Biochemist: The target is a bacterial transferase hexapeptide repeat protein from Coprobacillaceae.

Target sequence: MPILKSACGSCEKGVTIGKQCTISGIKNIKIGKNSSIGGRALILCTRAKLIIGNYVMIGPQVSIITGDHKIDTIGKYMVNVSDDEKVPENDLPVVIEDDVWIGANSTILKGVTIGEGSVVAAGSVVTKNVPAYTIVGGVPAKIIKNRFTDDELKKHRKLKNFKN

Starting nanobody, numbered sequentially: QVQLQESGGGLVQPGGSLRLSCAASGSDISRSNVGWYRQAPGKQREPVAISYRIGYITYAEPVKGRFTISRDNAQNKVYLQMNSLKPEDTAVYYCWLLNTYTGEESWGQGTQVTVSS

Predicted starting complex, target first:
């Protein structure tokens, strides 16, 4: 996918993008080093930025959508609500921090920050921010458990920082 | 118990400058996305400038080139330098923080900026 990498807003070293992805708003995408997007992903980020950190693994057939529609206009069909009528909360960036794994067939919606070191289980719909080093899953996604115990996380952070 | 205290607002003539400051307590901004929102009379609150924890900065289109967000993680402060101010910049400016470790949002009480000849 060298054409996609050259067209994105910023792609660092070691980025891979799988085949057959559908990407709208590619100039709004920033991808940190050694991160990957699996094949057949659907990325719709014309409305707000998609910011992906380092060492992120995005599984195949993941959908990421940074825009929304206004649904609360009285007296109009939603298709007839113009862009000028939207509120800022309708179009918000998606931020995926370092060392995140997003399982296959998951959907990430506007305005979500997925915290460092977290895991999104396959087939999840993420509508709210995900705290660091947590595992979330489901529709809508909920916290399942922490990736580490407190002691394991202390060790993990210490060793990771020293082995850079 | 996160507290965000804004300062630096006031009345300024068009073309002038102001520097907003936000002091955070109860949360470490080095673990956070931080920034500024504003709300003009009769309008919805809107993002102005956001400094993401991972190093990216975004600006609302009307303020690009005129406003600069910065942060001082050591002093736990966030700043907004506002240059070439216009009457349409008149609003209450809110400091905003999202702790990316906890997922929790916090808001300041706001500081008034009035740009008027």

Structural biologist: All the structures and binding effects we discuss are computed rather than measured.

Biochemist: What happens when the nanobody takes Ile54 to Val, Tyr56 to Ile and Tyr101 to Leu?

Structural biologist: Computed binding goes down, so the start remains our reference. In CDR3, Leu101 keeps the backbone hydrogen bond to target Ala132 but loses tyrosine's packing against Ala132, Tyr133 and Arg157, and its hydrogen bond to Arg157. In CDR2, Val54 loses target Ile51, and Ile56 loses Lys30. The smaller side chains probably cover too little surface.

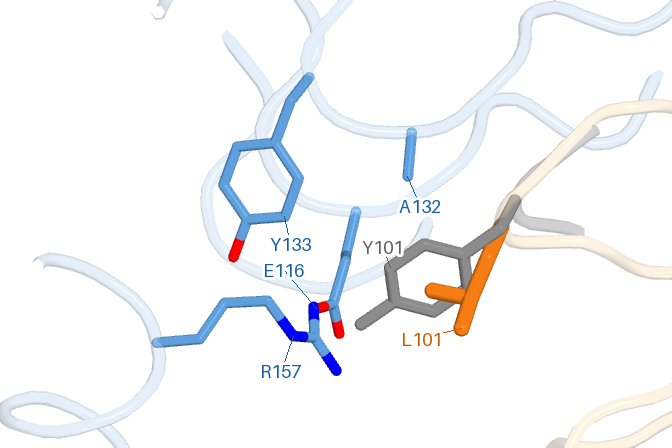
Tyr101 to Leu, with the old side chain gray, the new one orange, and target Ala132, Tyr133 and Arg157 blue. Only one of the repeated predictions is pictured each time, with dashes for its possible hydrogen bonds; the text follows the consensus of the predictions, so the two can differ.

Biochemist: What about Tyr52 to Leu, Tyr56 to Phe and Thr100 to Val?

Structural biologist: That variant comes out far behind in the prediction, with no reliable placement on the target. In the reference, Tyr52 lies against target Ile51 and Val95, while Thr100 hydrogen-bonds to target Glu97. Valine has threonine's shape without its hydroxyl, which may be part of the cost.

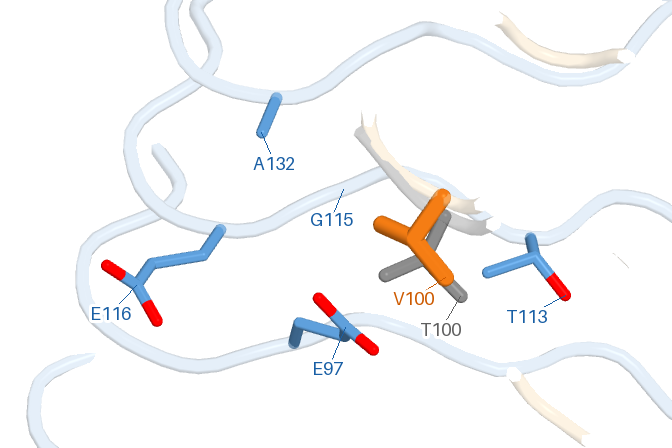
Thr100 to Val near target Glu97, Thr113 and Ala132.

Biochemist: And Arg31 to Ile, Arg53 to Val and Leu98 to Phe?

Structural biologist: They are expected to hurt badly, and no dependable complex emerges. Replacing Arg31 removes a positive charge near target Arg157, but replacing Arg53 sacrifices salt bridges to target Glu97 and Glu116. That loss plausibly outweighs any relief, though Phe98 could also fit poorly.

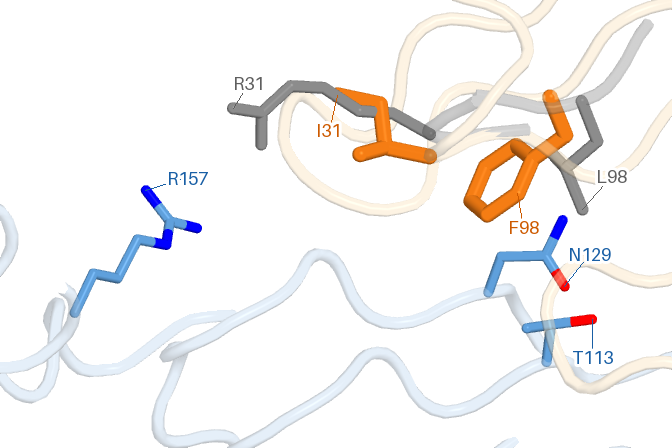
Leu98 to Phe and Arg31 to Ile, with target Thr113, Asn129 and Arg157.

Biochemist: How do Ile54 to Ala, Leu98 to Phe and Thr102 to Ile fare?

Structural biologist: Predicted binding falls sharply, leaving the docking uncertain. Alanine probably cannot span target Ile51, Val95 and Glu97 as Ile54 does, and a ring replacing Leu98 may crowd target Thr113 and Asn129. The original Thr102 only grazes target Pro131.

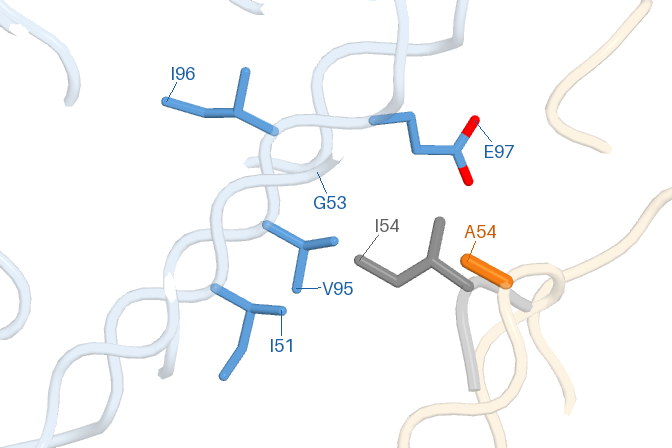
Ile54 to Ala beside target Ile51, Val95 and Glu97.

Biochemist: Suppose the mutations are Tyr52 to Leu, Tyr56 to His and Thr100 to Arg?

Structural biologist: The set is predicted to be very damaging, and gives no trustworthy structure. Arginine might seem a natural partner for target Glu97, but Thr100 sits against both Glu97 and Thr113 of the target, where a long side chain may not fit. Losing the two tyrosines could matter as much.

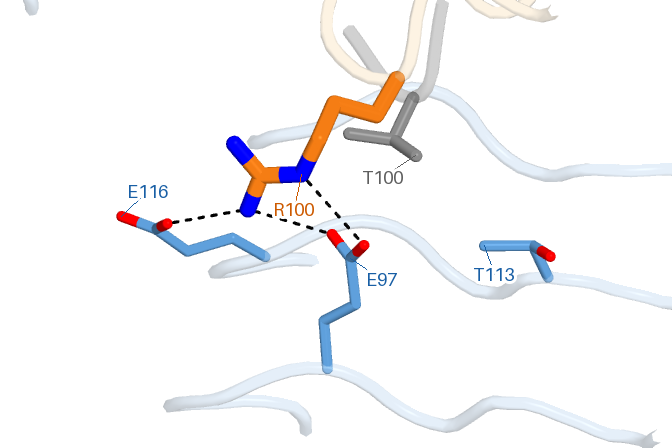
Thr100 to Arg near target Glu97, Thr113 and Glu116.

Biochemist: What of Arg53 to Ser, Ile54 to Arg and Tyr101 to Pro?

Structural biologist: These are expected to reduce affinity greatly. Without a settled binding mode, I can only reason from the reference. Serine cannot make Arg53's salt bridges, Arg54 brings charge to a partly hydrophobic patch, and proline removes the aromatic ring while constraining a backbone that bonds to target Ala132.

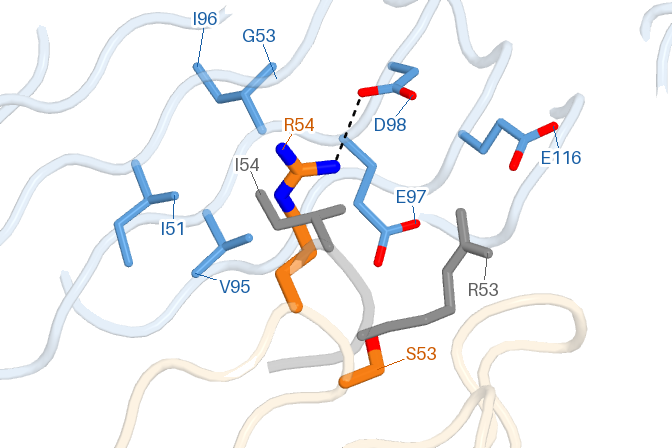
Ile54 to Arg and Arg53 to Ser, with target Ile51, Val95, Glu97 and Glu116.

Biochemist: And Gly103 to Ala with Glu105 to Lys?

Structural biologist: This pair comes out ahead in the prediction, and both mutations enter the reference. Gly103 only brushes target Asn129 and Pro131, whereas alanine's methyl group rests against both. Lys105 comes just within reach of Asn129, where glutamate has no lasting contact. The added packing is a plausible cause, even though binder Tyr101 loses its packing against target Arg157, but the charge reversal may contribute.

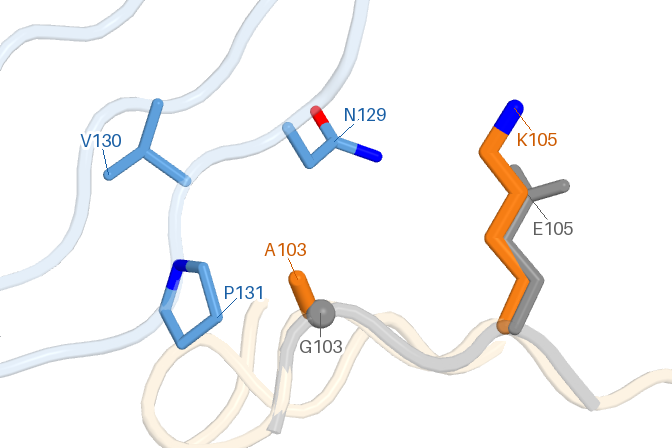
Gly103 to Ala and Glu105 to Lys beside target Asn129, Val130 and Pro131.

Biochemist: From there, what do Tyr56 to His, Leu98 to Ile and Thr102 to Glu do?

Structural biologist: Computed binding drops steeply. His56 gains a hydrogen bond to target Lys30, but Ile98 loses target Thr113 and scarcely reaches Asn129, while Glu102 stays peripheral. Binder Thr100 also leaves Thr113, and Tyr101 loses its backbone bond to target Ala132. This suggests that CDR3 sits less well, at a cost the new hydrogen bond cannot repay.

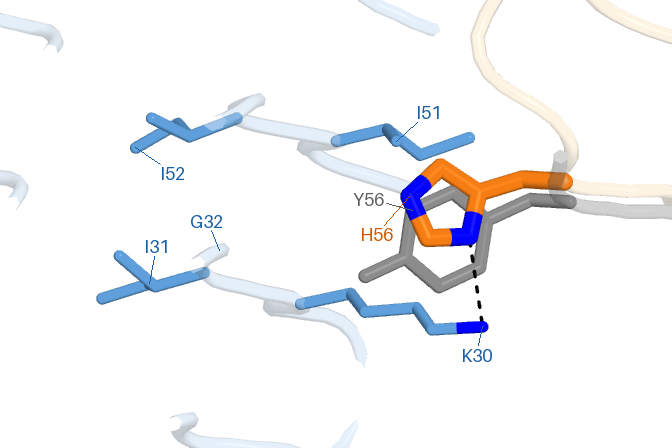
Tyr56 to His near target Lys30 and Ile51.

Biochemist: How about Asn33 to Phe, Tyr52 to Asn and Thr100 to Ser?

Structural biologist: The prediction puts that variant far behind, without a credible bound arrangement. Phenylalanine cannot reproduce the hydrogen bond from Asn33, in CDR1, to target Thr113. Asn52 and Ser100 also offer less nonpolar surface for packing, so any of the three could be responsible.

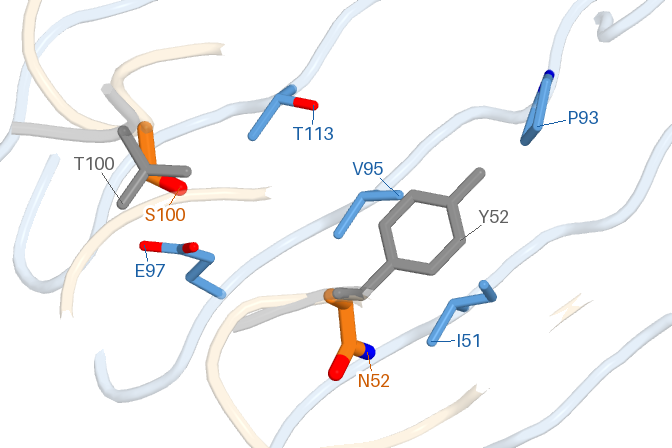
Thr100 to Ser and Tyr52 to Asn, overlaid on the reference pose, with target Ile51, Val95, Glu97 and Thr113.

Biochemist: What follows from Ile54 to Val, Leu98 to His and Thr102 to Ser?

Structural biologist: They are expected to hurt. The local contacts don't explain it: Val54 touches target Val95 as well as Glu97, His98 keeps its packing and adds a hydrogen bond to target Asn129, and Ser102 remains marginal. Losses elsewhere may count, since binder Tyr52 and Thr58 leave target Ile51 and Lys49 respectively, although binder Pro47 gains target Pro88.

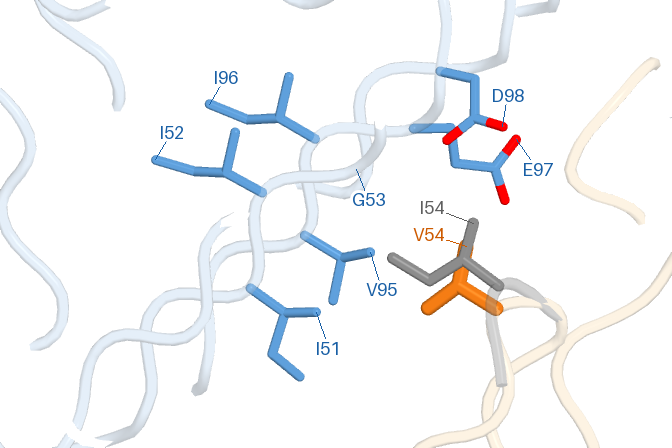
Ile54 to Val beside target Ile51, Val95 and Glu97.

Biochemist: And Arg31 to Asp together with Ile54 to Asp?

Structural biologist: Modelled binding is much weaker, and the complex is too uncertain to read. Asp31 could in principle complement target Arg157, but Asp54 would put a negative charge beside target Glu97, probably trading packing for repulsion.

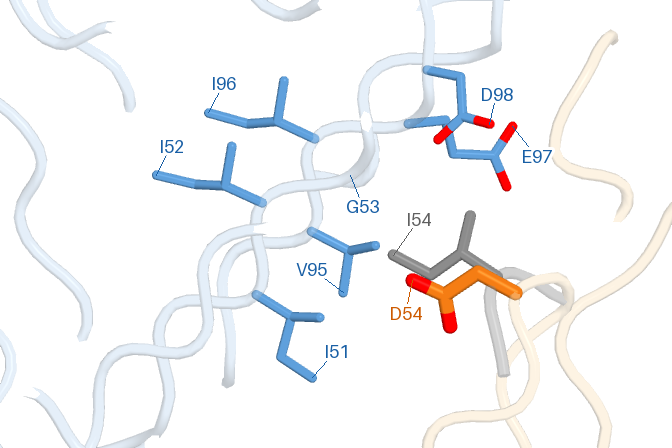
Ile54 to Asp, superimposed on the reference pose, near target Val95, Glu97 and Asp98.

Biochemist: What about Tyr56 to Gln, Asn99 to Asp and Glu104 to Lys?

Structural biologist: The combination is expected to enhance affinity, and becomes the reference. Gln56 lies against target Lys30 and Ile51 as tyrosine does, while binder positions 99 and 104 make no persistent contact before or after. Elsewhere, binder Tyr52 gains target Pro93, Ile54 gains target Val95, and Arg31 is no longer close to target Arg157, though Thr100 loses its backbone bond to target Ala132. A small resettling may explain the gain, but no single mutation can be credited.

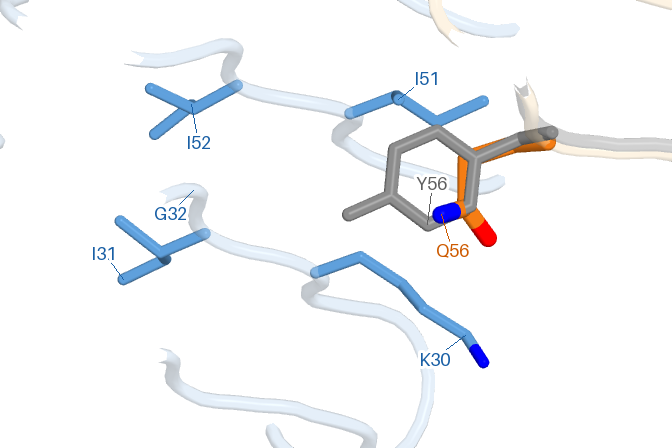
Tyr56 to Gln near target Lys30 and Ile51.

Biochemist: How do Asp28 to Thr and Thr58 to Tyr compare with that?

Structural biologist: They are predicted to be tolerated, with about the same binding, so the reference stays. Binder position 28 has no stable contact either way. Tyr58 exchanges threonine's contact with target Lys49 for Leu92 and Pro93. Binder Pro47 gains target Glu89, while Gln44 and Tyr52 lose target Val87 and Ile51 respectively, so the changes seem to cancel.

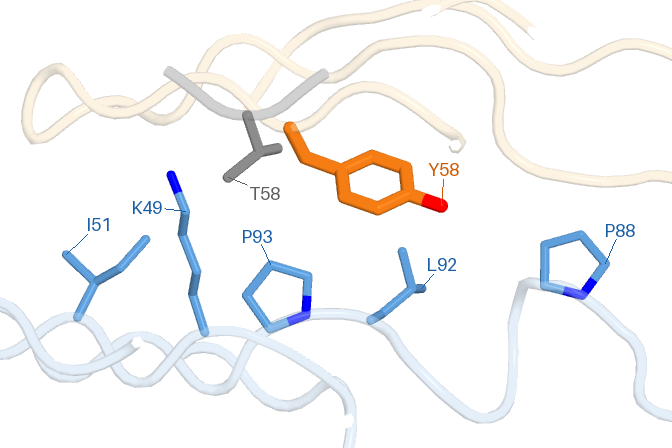
Thr58 to Tyr with target Lys49, Leu92 and Pro93.

Biochemist: Where do Leu98 to Trp, Tyr101 to Lys and Ala103 to Tyr leave the design?

Structural biologist: Far behind in the prediction, with no convincing fit to the target. In the reference, Leu98 rests against target Thr113 and Asn129, and Ala103 against target Asn129 and Pro131, so two large rings may overfill that space. Lys101 would also replace an aromatic contact with a positive charge beside target Arg157. The three effects cannot be separated here.

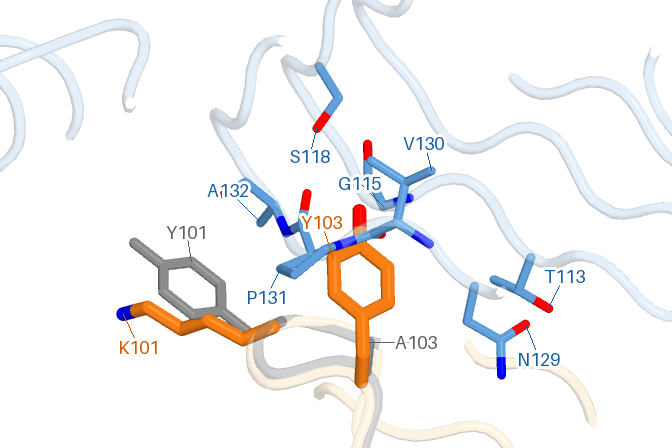
Ala103 to Tyr and Tyr101 to Lys, placed on the reference pose, with target Asn129, Pro131 and Ala132.

Biochemist: And if Asp28 to Thr and Thr58 to Tyr come with Gln56 to Tyr?

Structural biologist: Computed binding goes up, and all three are kept. Tyr56 lies against target Lys49, Ile51 and Pro93, where glutamine meets Lys30 and Ile51, and Tyr58 trades threonine's contact with target Lys49 for Asp91 and Leu92. Binder Thr100 regains its backbone bond to target Ala132, although some packing is lost, including Leu98 against target Thr113. The other two mutations make little difference without the change at position 56, so tyrosine is favored there in this setting, perhaps because the two rings cover the surface together.

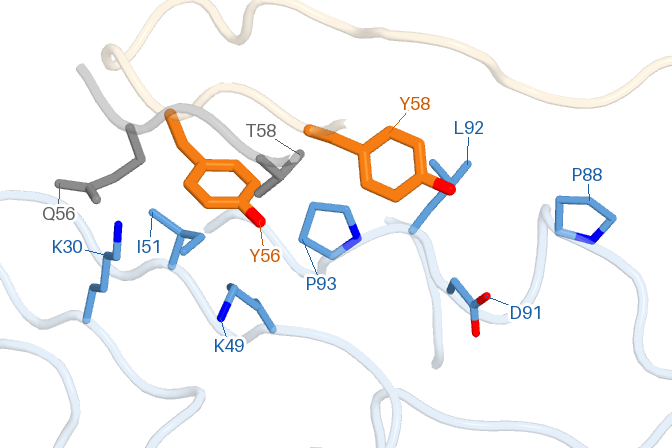
Gln56 to Tyr and Thr58 to Tyr, with target Lys49, Ile51, Asp91, Leu92 and Pro93.

Biochemist: Which design is best overall?

Structural biologist: That last variant, which is predicted to bind far better than the start, with a confidently modelled interface. It carries Asp28 to Thr, Thr58 to Tyr, Asn99 to Asp, Gly103 to Ala, Glu104 to Lys and Glu105 to Lys, and position 56 is back to its original tyrosine.

Final sequence: QVQLQESGGGLVQPGGSLRLSCAASGSTISRSNVGWYRQAPGKQREPVAISYRIGYIYYAEPVKGRFTISRDNAQNKVYLQMNSLKPEDTAVYYCWLLDTYTAKKSWGQGTQVTVSS

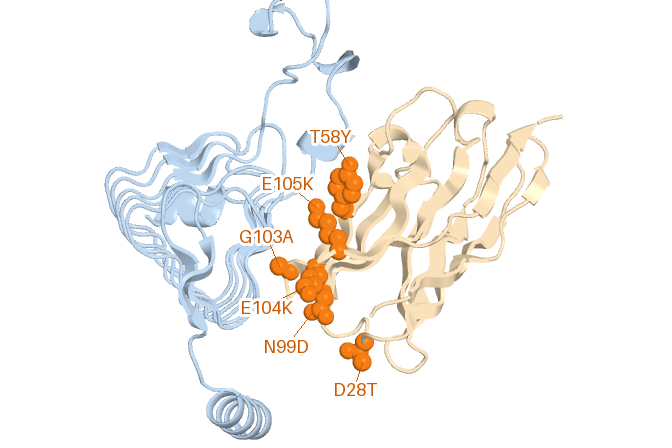
The whole final complex, with the target pale blue, the binder pale orange and the side chains that differ from the start as orange spheres.

Biochemist: So what does this target want from a binder?

Structural biologist: The predictions favor an interface carried mainly by CDR2 and CDR3. In CDR2, that means tyrosines at 52, 56 and 58 and isoleucine at 54, covering the surface around target Ile51, Leu92, Pro93 and Val95, with a positive Arg53 pairing with target Glu97 and Glu116.

In CDR3, they favor leucine at 98 against target Asn129, a compact threonine at 100 against target Glu97, and tyrosine at 101 against target Tyr133 and Arg157. The backbones of Thr100 and Tyr101 both bond to target Ala132, and a small alanine at 103 suits target Asn129 and Pro131. Binder Asn33 adds a hydrogen bond to target Thr113, and framework Glu46 and Pro47 rest on target Pro88. Lysines at 104 and 105 accompany predicted gains, though they make little or no contact.

The predictions argue against removing Arg53, shrinking or charging Ile54, crowding positions 98 and 103 with rings, and replacing Tyr52, Thr100 or Tyr101. Each of those changes comes with other mutations, so the blame on any one position remains an inference.